# Designing an antibody Fv against a Selaginella SAM domain-containing protein

The target is a SAM domain-containing protein from Selaginella moellendorffii, possibly a single domain of it: MQTLEEYLGNGVLAGSSKIFTTNGYDDVHSLKSMTKNDMKSLGLTKQQQNALELRAFLDGHGLFEYADALEATRKTLAELRRGSSSVLSTRYGMKKGHASRFMEQESPLGDPKFTAGGCYLFNFTCLCNP

The starting antibody Fv, numbered sequentially along each chain: VH: EVKLQESGAELVKPGASVKLSCKASGYTFTNFFMDWVKQRPGQGLEWIGNIYPSGGAANYNEKFKNKATLTVDTSSSTAYMQLSSLTSDDSAVYYCARVGASYDSDSSNLYVFWGQGTSVTVSS VL: DIVMTQSQKFMSTSVGDRVSITCKASQNVRKYLSWYQQKPGKSPKPLIYWASSRHTGVPDRFTGSRSGTDFTLTISNVQSEDLADYFCEQDDSEVLTFGAGTKLELK

Predicted structure:
Amino acid sequence: MQTLEEYLGNGVLAGSSKIFTTNGYDDVHSLKSMTKNDMKSLGLTKQQQNALELRAFLDGHGLFEYADALEATRKTLAELRRGSSSVLSTRYGMKKGHASRFMEQESPLGDPKFTAGGCYLFNFTCLCNP
Amino acid sequence: EVKLQESGAELVKPGASVKLSCKASGYTFTNFFMDWVKQRPGQGLEWIGNIYPSGGAANYNEKFKNKATLTVDTSSSTAYMQLSSLTSDDSAVYYCARVGASYDSDSSNLYVFWGQGTSVTVSS
Amino acid sequence: DIVMTQSQKFMSTSVGDRVSITCKASQNVRKYLSWYQQKPGKSPKPLIYWASSRHTGVPDRFTGSRSGTDFTLTISNVQSEDLADYFCEQDDSEVLTFGAGTKLELK
Repeated sequence: MQTLEEYLGNGVLAGSSKIFTTNGYDDVHSLKSMTKNDMKSLGLTKQQQNALELRAFLDGHGLFEYADALEATRKTLAELRRGSSSVLSTRYGMKKGHASRFMEQESPLGDPKFTAGGCYLFNFTCLCNP
Repeated sequence: EVKLQESGAELVKPGASVKLSCKASGYTFTNFFMDWVKQRPGQGLEWIGNIYPSGGAANYNEKFKNKATLTVDTSSSTAYMQLSSLTSDDSAVYYCARVGASYDSDSSNLYVFWGQGTSVTVSS
Repeated sequence: DIVMTQSQKFMSTSVGDRVSITCKASQNVRKYLSWYQQKPGKSPKPLIYWASSRHTGVPDRFTGSRSGTDFTLTISNVQSEDLADYFCEQDDSEVLTFGAGTKLELK
């Protein structure tokens, strides 16, 4: 079972659990339900918001082992997904199969192939390529 | 203030190895990749590889995979690069650098830092 | 690898002039292009990131622009301290690659 502190990791969210628990986001499930408006209302920096988006996506795809490393790239989830799987594996150390999974459009619930146009999910919000 | 302090100049013989160091200060060493870059006169710059200090996983430009070995010592916030089987083509200035772009407006302008460079001269 | 081409090795200028230094990517690197200034014996100094955003402390006479795979660093009102090598870097592929540089000199 992943603790809140383990989910928040060792980057820009490290040591910030009190902000979330004080507002009822006291487990990983609750934290992943936050909307962008919720994050803004808590006063999270853009960097912290980006880190939460990235971690939710990685956790939902069984890729959470890469969360701290990919945050260290200082790229957003959207930027990383607009790149190539070879960048993720060669530059950031993702195993090739994991990099391929990261580039899939699929949510954590099943088959990745039904989303045209490059959409992906964050807290049940579809994010599409501009 | 972010600072990357590299080790001093090296004069080495062909076939030898050398280990260069880069001591980081002014930031959380484990939160950023550290890159290494080679600069030969008139040849421009070449990316050698990077290392993620937490866990010490390194990634290499295929061109340098059999030449360079990247390591870290997190207790001293120091990155290392060992160059092996040196030839005259390895004579260059080597930089450690913190590179990359970010959307964090406060840190984007200060994210990129370069060490002062270490000159390696390979001569018989 | 993505090849970054700076076709002019040298450019001559006078103080007060406007100069434009070009860099062409062999394929699309999106906005992930940086410009650096390097003086002899010194490490590179960052000028521009994301094609057109200035690093902190860089004078506004330095501007970056992009048209497709063509990138331009423009220095307006050139000062004597601007005489240096300038090179581009792309960060949108598995290997970071750099332009060979353009040396800005006095006429």

All structures and changes in binding described here are computed predictions, not measurements.

## 1. Light-chain Glu94His

Light-chain Glu94, in CDR-L3, rests against Ser86, Val87 and Thr90 on a target helix. What happens with histidine in its place?

The mutant ranks far lower than the starting design, which remains the running best. His94 keeps only the Thr90 contact, and heavy-chain Tyr103 loses its packing against target Glu79. The rigid ring probably follows the helix less well than flexible glutamate.

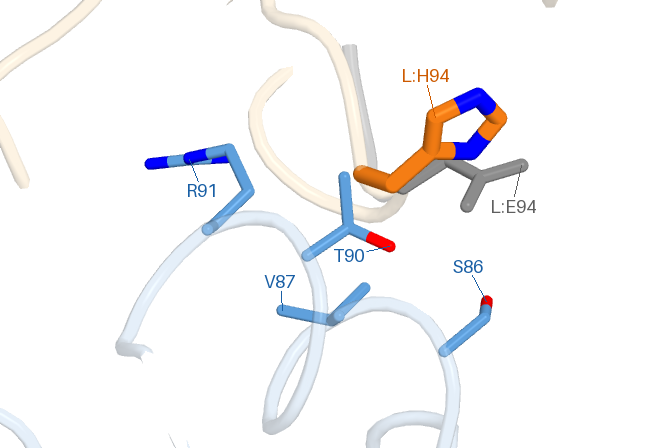
Light-chain Glu94His, with the old side chain gray, the new one orange, and target Ser86, Val87, Thr90 and Arg91 blue. Throughout, dashed lines are the polar contacts of just the one model drawn; the discussion ignores those that don't recur across predictions.

## 2. Heavy-chain Asn59Asp

In CDR-H2, heavy-chain Asn59 lies against target Thr90 and Arg91 and hydrogen-bonds to the backbone of Arg91 and Gly93. How does aspartate compare?

It is predicted to impair binding severely and is dropped. No reliable pose emerges. Aspartate has a similar shape, but its side chain cannot donate hydrogen bonds, which may matter beside backbone carbonyls.

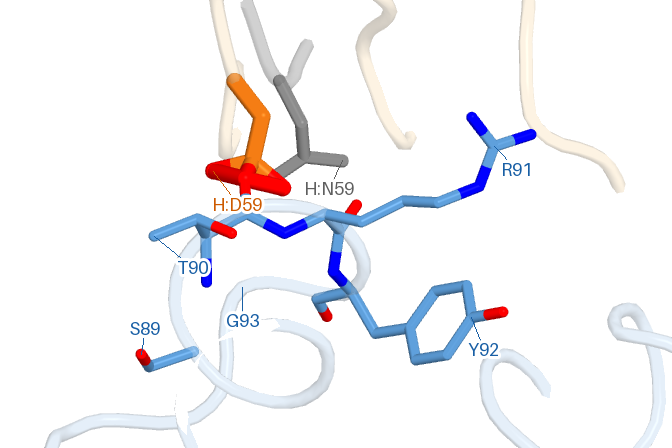
Heavy-chain Asn59Asp beside the target stretch from Ser89 to Gly93.

## 3. Light-chain Ser93Thr

The backbone of light-chain Ser93, in CDR-L3, hydrogen-bonds to target Arg91. What does threonine's extra methyl group do?

The substitution is predicted to be neutral and is not kept. The hydrogen bond persists, plausibly because it depends on the main chain. Elsewhere, heavy-chain Tyr103 trades target Glu79 for Gln47.

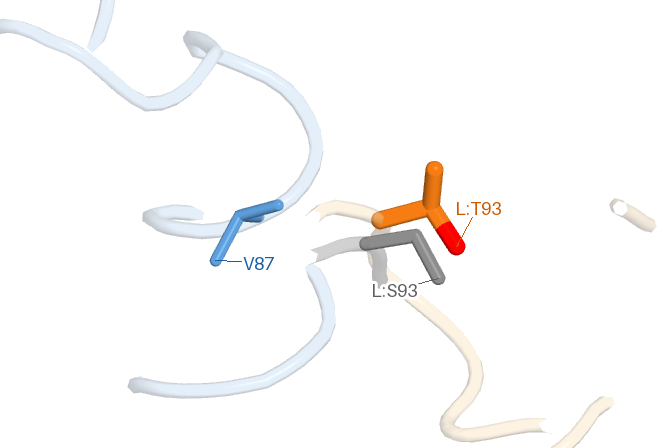
Light-chain Ser93Thr near target Val87.

## 4. Heavy-chain Tyr52Lys and Asp104Leu, light-chain Val95Glu

Heavy-chain Tyr52, in CDR-H2, covers target Asp68, Ala69 and Ala72 and hydrogen-bonds to the Asp68 backbone. Heavy-chain Asp104 (CDR-H3) grazes target Gln47, and light-chain Val95 (CDR-L3) grazes target Arg91. What if they become lysine, leucine and glutamate, respectively?

The mutant greatly underperforms in silico and is discarded. Its pose is uncertain. Removing the ring from the alanines is a plausible cause, but the effects of the three substitutions cannot be separated.

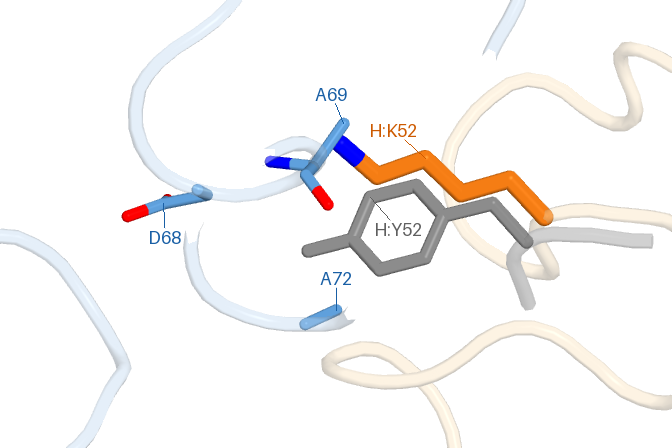
Heavy-chain Tyr52Lys laid onto the earlier design's pose, with target Asp68, Ala69 and Ala72.

## 5. Light-chain Ser93Trp

How does a bulky tryptophan fare in place of light-chain Ser93, whose backbone bonds to target Arg91?

The predicted effect is negative, so serine stays. Trp93 loses that hydrogen bond and only brushes target Val87 and Arg91, while the backbones of light-chain Asp91 and Glu94 bond to the arginine instead. The loop seems to adjust around a ring that adds little packing.

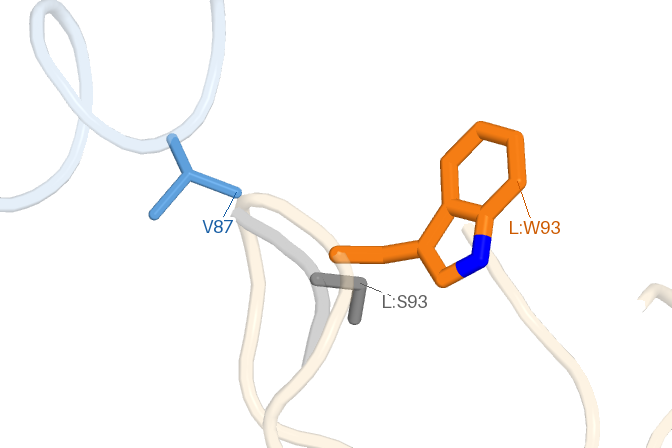
Light-chain Ser93Trp near target Val87.

## 6. Heavy-chain Asn59Phe and Ser107Phe, light-chain Tyr32Trp

Heavy-chain Asn59 bonds to the target backbone at Arg91 and Gly93. Heavy-chain Ser107 (CDR-H3) just reaches target Gln47, and light-chain Tyr32 (CDR-L1) just reaches target Glu79. What comes of phenylalanine at both heavy-chain sites and tryptophan at the light-chain site?

The combination is predicted to be strongly deleterious and is left behind. The complex cannot be modelled reliably. Losing the Asn59 amide may be responsible, though either other substitution could contribute.

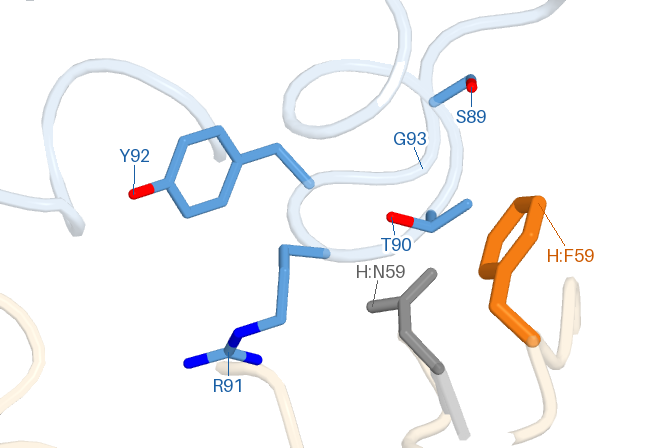
Heavy-chain Asn59Phe with target Ser89 through Gly93.

## 7. Heavy-chain Asn31Ser

Heavy-chain Asn31, in CDR-H1, makes glancing contact with target Asn10, Gly11 and Ala72. What does shortening it to serine do?

The mutant ranks lower, and asparagine is retained. Ser31 gains a hydrogen bond to the backbone of target Asn10, so the contacts do not explain the decline.

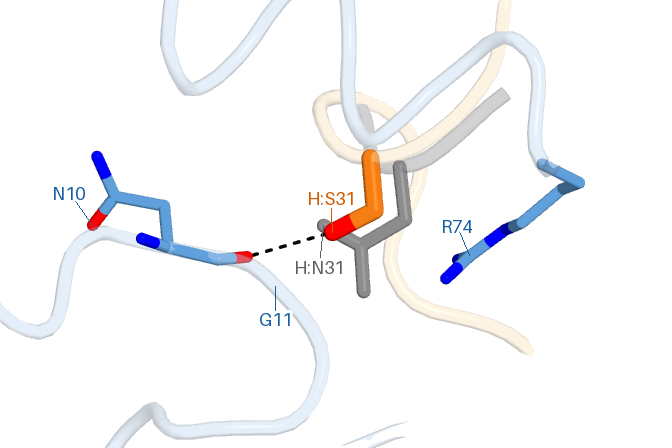
Heavy-chain Asn31Ser with target Asn10, Gly11 and Arg74.

## 8. Heavy-chain Asn59Trp and Ser102Trp, light-chain Arg30Lys

Heavy-chain Asn59 sits against target Thr90 and Arg91, and heavy-chain Ser102 (CDR-H3) skims target Arg74. Light-chain Arg30 (CDR-L1) leans on target Arg82 despite their like charges. What follows from tryptophan at the first two positions and lysine at the third?

The mutant ranks far lower, and the starting design stands. No dependable pose is found. As in the other Asn59 mutants, lost hydrogen bonds to the target backbone are a reasonable suspect, but no substitution is isolated here.

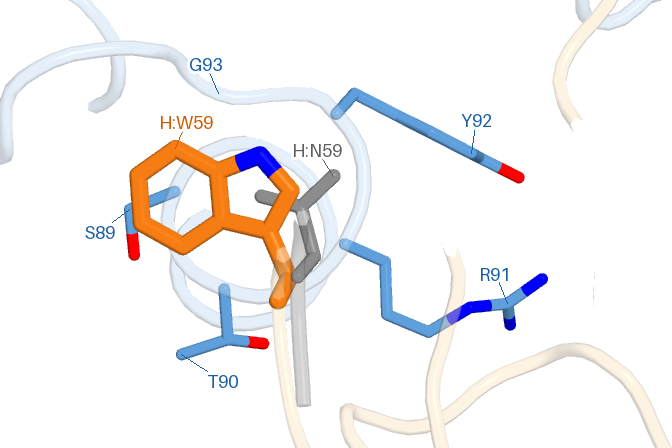
Heavy-chain Asn59Trp alongside target Ser89 through Gly93.

## 9. Heavy-chain Asp106Tyr

Heavy-chain Asp106, in CDR-H3, has no lasting contact with the target. What difference does tyrosine make?

It is predicted to improve binding, and this mutant becomes the running best. Tyr106 settles against Arg74 and Thr76 in a target loop. Heavy-chain Val99 gains packing with target Arg74, and heavy-chain Asn59 with target Tyr92, while heavy-chain Tyr103 leaves target Thr76 and Glu79. The broad ring probably supplies a packing surface that the short aspartate lacks.

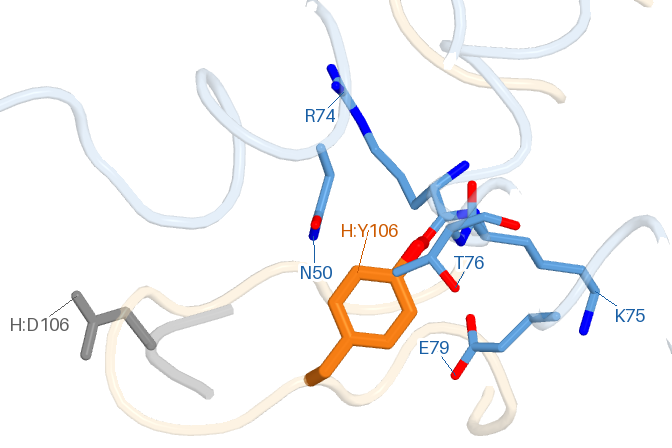
Heavy-chain Asp106Tyr, the earlier binder laid onto the mutant's pose, with target Asn50, Arg74, Lys75, Thr76 and Glu79.

## 10. Light-chain Asp91Leu

Light-chain Asp91, in CDR-L3, forms salt bridges with target Lys75 and Arg91. How does leucine, similar in size but nonpolar, perform?

The predicted effect is strongly negative, so aspartate stays. The mutant has no trustworthy pose. Leucine presumably leaves these positive target side chains without a countercharge.

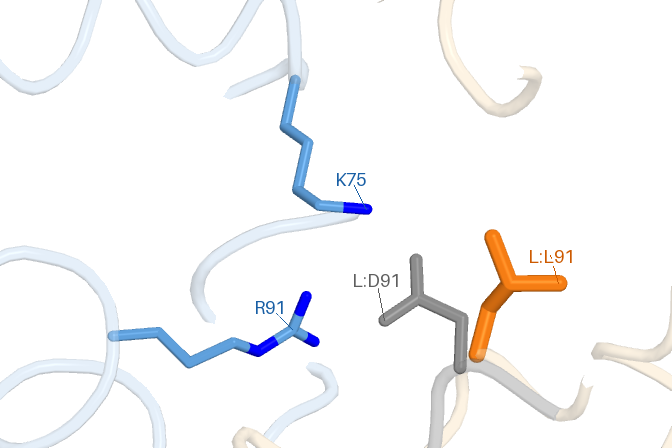
Light-chain Asp91Leu laid onto the earlier design's pose, with target Lys75 and Arg91.

## 11. Heavy-chain Tyr52Arg

Heavy-chain Tyr52 lies across target Asp68, Ala69 and Ala72, bonding to the Asp68 backbone. What does arginine do here?

It underperforms in silico by a wide margin and is rejected. No convincing pose results. Although arginine might pair with Asp68, this largely nonpolar patch appears to prefer an aromatic ring to a flexible cation, which also fits the mutant containing Tyr52Lys.

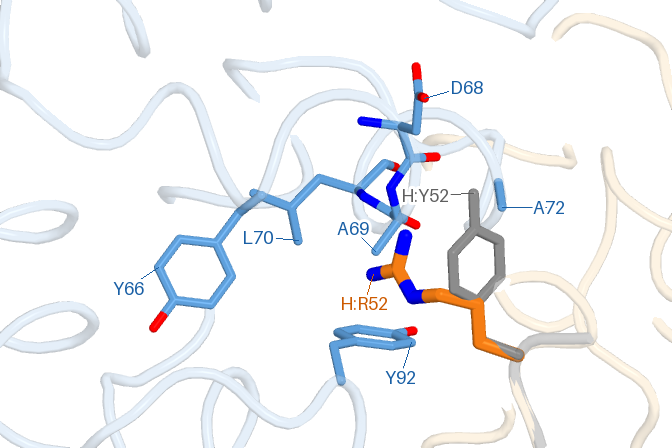
Heavy-chain Tyr52Arg laid onto the earlier design's pose, with target residues including Asp68, Ala69 and Ala72.

## 12. Heavy-chain Asn31Ser alongside Tyr106

In the running best, the backbone of heavy-chain Asn31 now hydrogen-bonds to target Arg74. How does serine fare in this setting?

It is predicted to be highly deleterious and is not adopted. The pose shifts, leaving Ser31 only faintly touching target Asn10, Ala72 and Arg74. Heavy-chain Asn59 and Val99 lose their recently gained packing, heavy-chain Phe33 trades target Thr73 for Ala69, and heavy-chain Tyr111 meets target Arg74. Asparagine may help seat CDR-H1 in both settings, mattering more when its backbone engages the target.

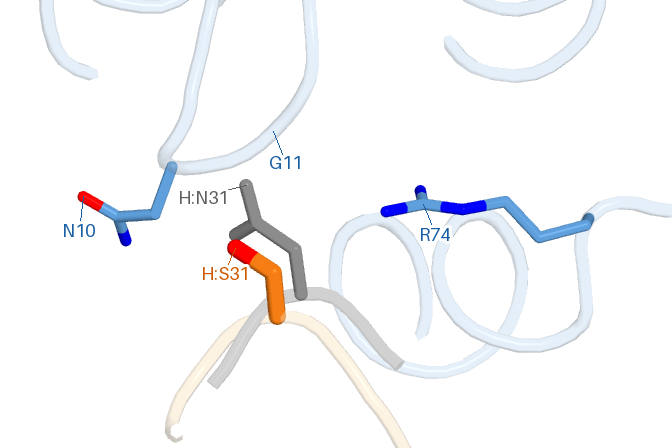
Heavy-chain Asn31Ser near target Asn10, Gly11 and Arg74.

## 13. Heavy-chain Gly100Arg

Heavy-chain Gly100, in CDR-H3, lightly contacts target Arg74. What happens when it becomes arginine?

The mutant ranks far below the running best, which keeps glycine. Its placement on the target is unresolved. Crowding, repulsion from Arg74 or lost backbone freedom could each account for the result.

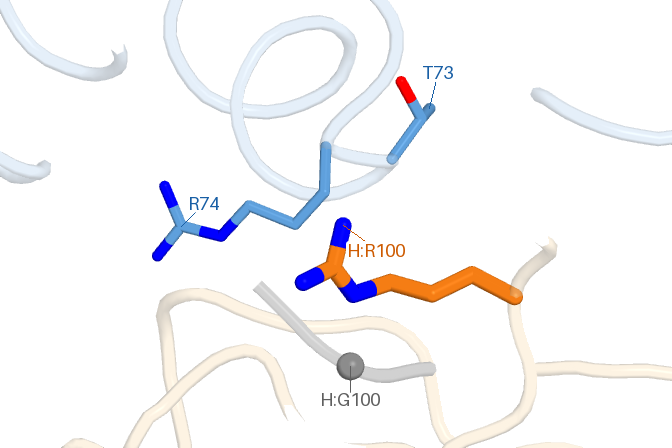
Heavy-chain Gly100Arg laid onto the earlier design's pose, with target Thr73 and Arg74.

## 14. Light-chain Tyr32Asp

Light-chain Tyr32 now makes marginal contact with target Arg82. What is the effect of exchanging its ring for aspartate?

The substitution is predicted to be beneficial and joins heavy-chain Tyr106 in the running best. Asp32 forms a salt bridge with Arg82. That charge pairing likely outweighs the loss of the hydrogen bond between heavy-chain Tyr52 and the target Asp68 backbone.

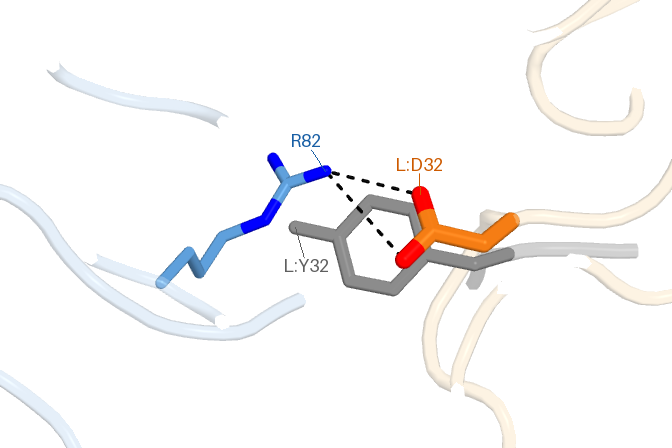
Light-chain Tyr32Asp with target Arg82.

## 15. Light-chain Val95Pro

Light-chain Val95 makes no consistent target contact in the running best. How does the design respond to proline there?

Proline is predicted to impair binding greatly, and valine remains. No clear pose is obtained, so contacts offer no explanation. Proline restricts the backbone and removes its amide hydrogen, which might distort CDR-L3 and displace neighbors such as light-chain Asp91 and Glu94.

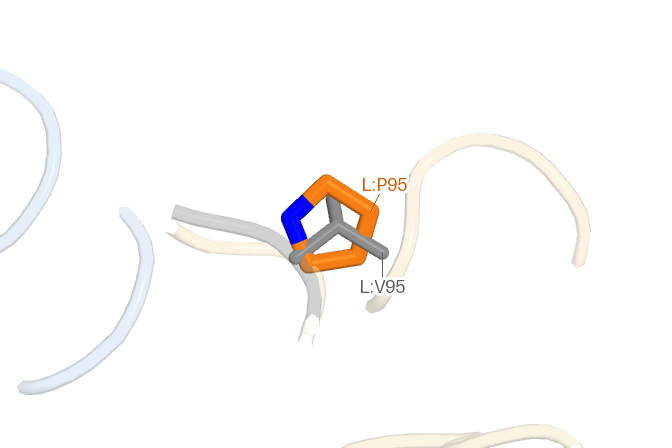
Light-chain Val95Pro laid onto the earlier design's pose, with no target residue near enough to draw.

## 16. Light-chain Lys31Asp

Light-chain Lys31, in CDR-L1, sits at the fringe of target Arg82. What does reversing its charge with aspartate do?

The mutant ranks about level with the running best, so lysine stays. Asp31 also only skims Arg82, while heavy-chain Tyr52 regains its bond to the target Asp68 backbone. An acid here apparently is not placed to form a salt bridge.

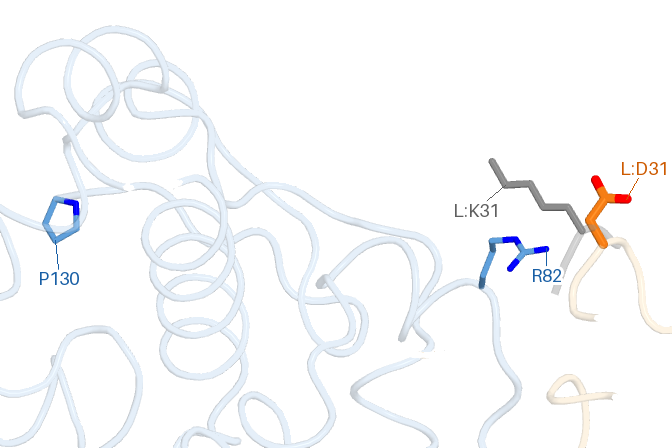
Light-chain Lys31Asp with target Arg82 and Pro130.

## 17. Heavy-chain Asp104Gly, light-chain Arg30Lys and Ser93Gly

Heavy-chain Asp104 now has no stable target contact. Light-chain Arg30 presses against the like-charged target Arg82 and bonds to its backbone, while light-chain Ser93 grazes target Val87 and Arg91. What if they become glycine, lysine and glycine, respectively?

The mutant outperforms the running best in silico, and all three substitutions are kept. Gly104 brushes target Thr76 and Glu79, Lys30 largely withdraws from target Arg82, and the Gly93 backbone bonds to target Arg91. Heavy-chain Tyr103 gains packing against target Asn50, Arg74 and Lys75, while heavy-chain Asn31 loses its bond to Arg74. Freer loops and reduced repulsion may both help, but no single substitution can be credited.

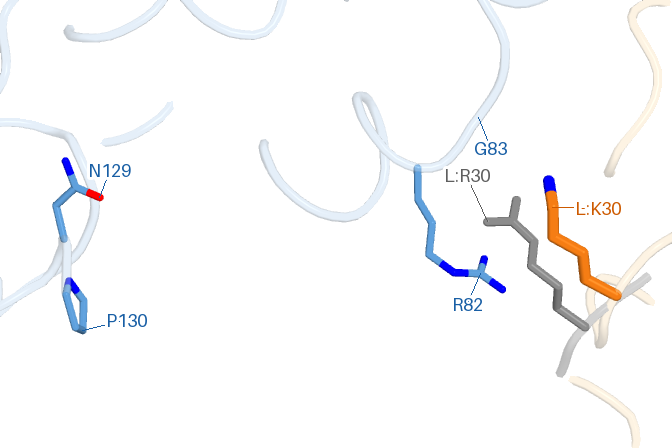
Light-chain Arg30Lys with target Arg82, Gly83, Asn129 and Pro130.

## The final design and what the target favors

The overall best ranks far higher than the start, and its interface is modelled with confidence. It carries heavy-chain Asp104Gly and Asp106Tyr with light-chain Arg30Lys, Tyr32Asp and Ser93Gly.

Its sequence: VH: EVKLQESGAELVKPGASVKLSCKASGYTFTNFFMDWVKQRPGQGLEWIGNIYPSGGAANYNEKFKNKATLTVDTSSSTAYMQLSSLTSDDSAVYYCARVGASYGSYSSNLYVFWGQGTSVTVSS VL: DIVMTQSQKFMSTSVGDRVSITCKASQNVKKDLSWYQQKPGKSPKPLIYWASSRHTGVPDRFTGSRSGTDFTLTISNVQSEDLADYFCEQDDGEVLTFGAGTKLELK

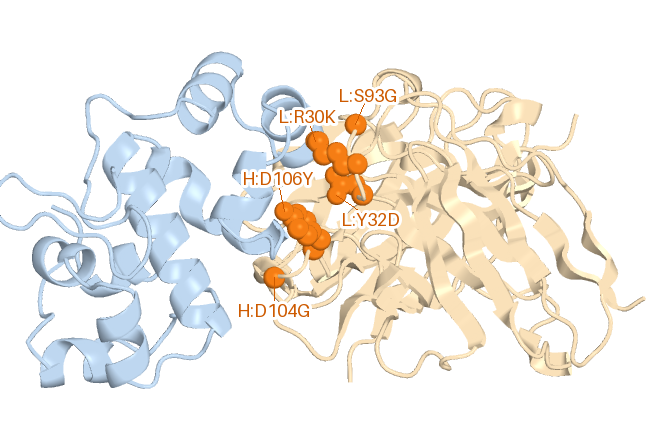
The final complex, with the target pale blue, the binder pale orange and side chains that differ from the start as orange spheres.

The predictions favor acids placed to pair directly with the target's basic residues: light-chain Asp91 with target Lys75 and Arg91, and light-chain Asp32 with target Arg82. Around target Arg91, they favor the amide of heavy-chain Asn59 for backbone hydrogen bonds, light-chain Glu94 along the helix, and a small residue at light-chain position 93. Heavy-chain Trp47 and Asn50 and light-chain Leu96 also engage that arginine, though they are untested.

Aromatic rings supply much of the modelled packing. Heavy-chain Tyr52 and Phe33 cover target Ala69 and Ala72, and heavy-chain Phe32 and Tyr103 meet target Arg74. Tyrosine is favored over aspartate at heavy-chain position 106, although its partners vary: in the final model it packs and hydrogen-bonds with target Glu79 and Arg82.

The predictions disfavor replacing heavy-chain Asn59, shortening heavy-chain Asn31 to serine, or putting arginine at heavy-chain positions 52 or 100. On the light chain, they argue against leucine at 91, tryptophan at 93, histidine at 94 and proline at 95, suggesting that CDR-L3 needs to keep both its acids and its shape.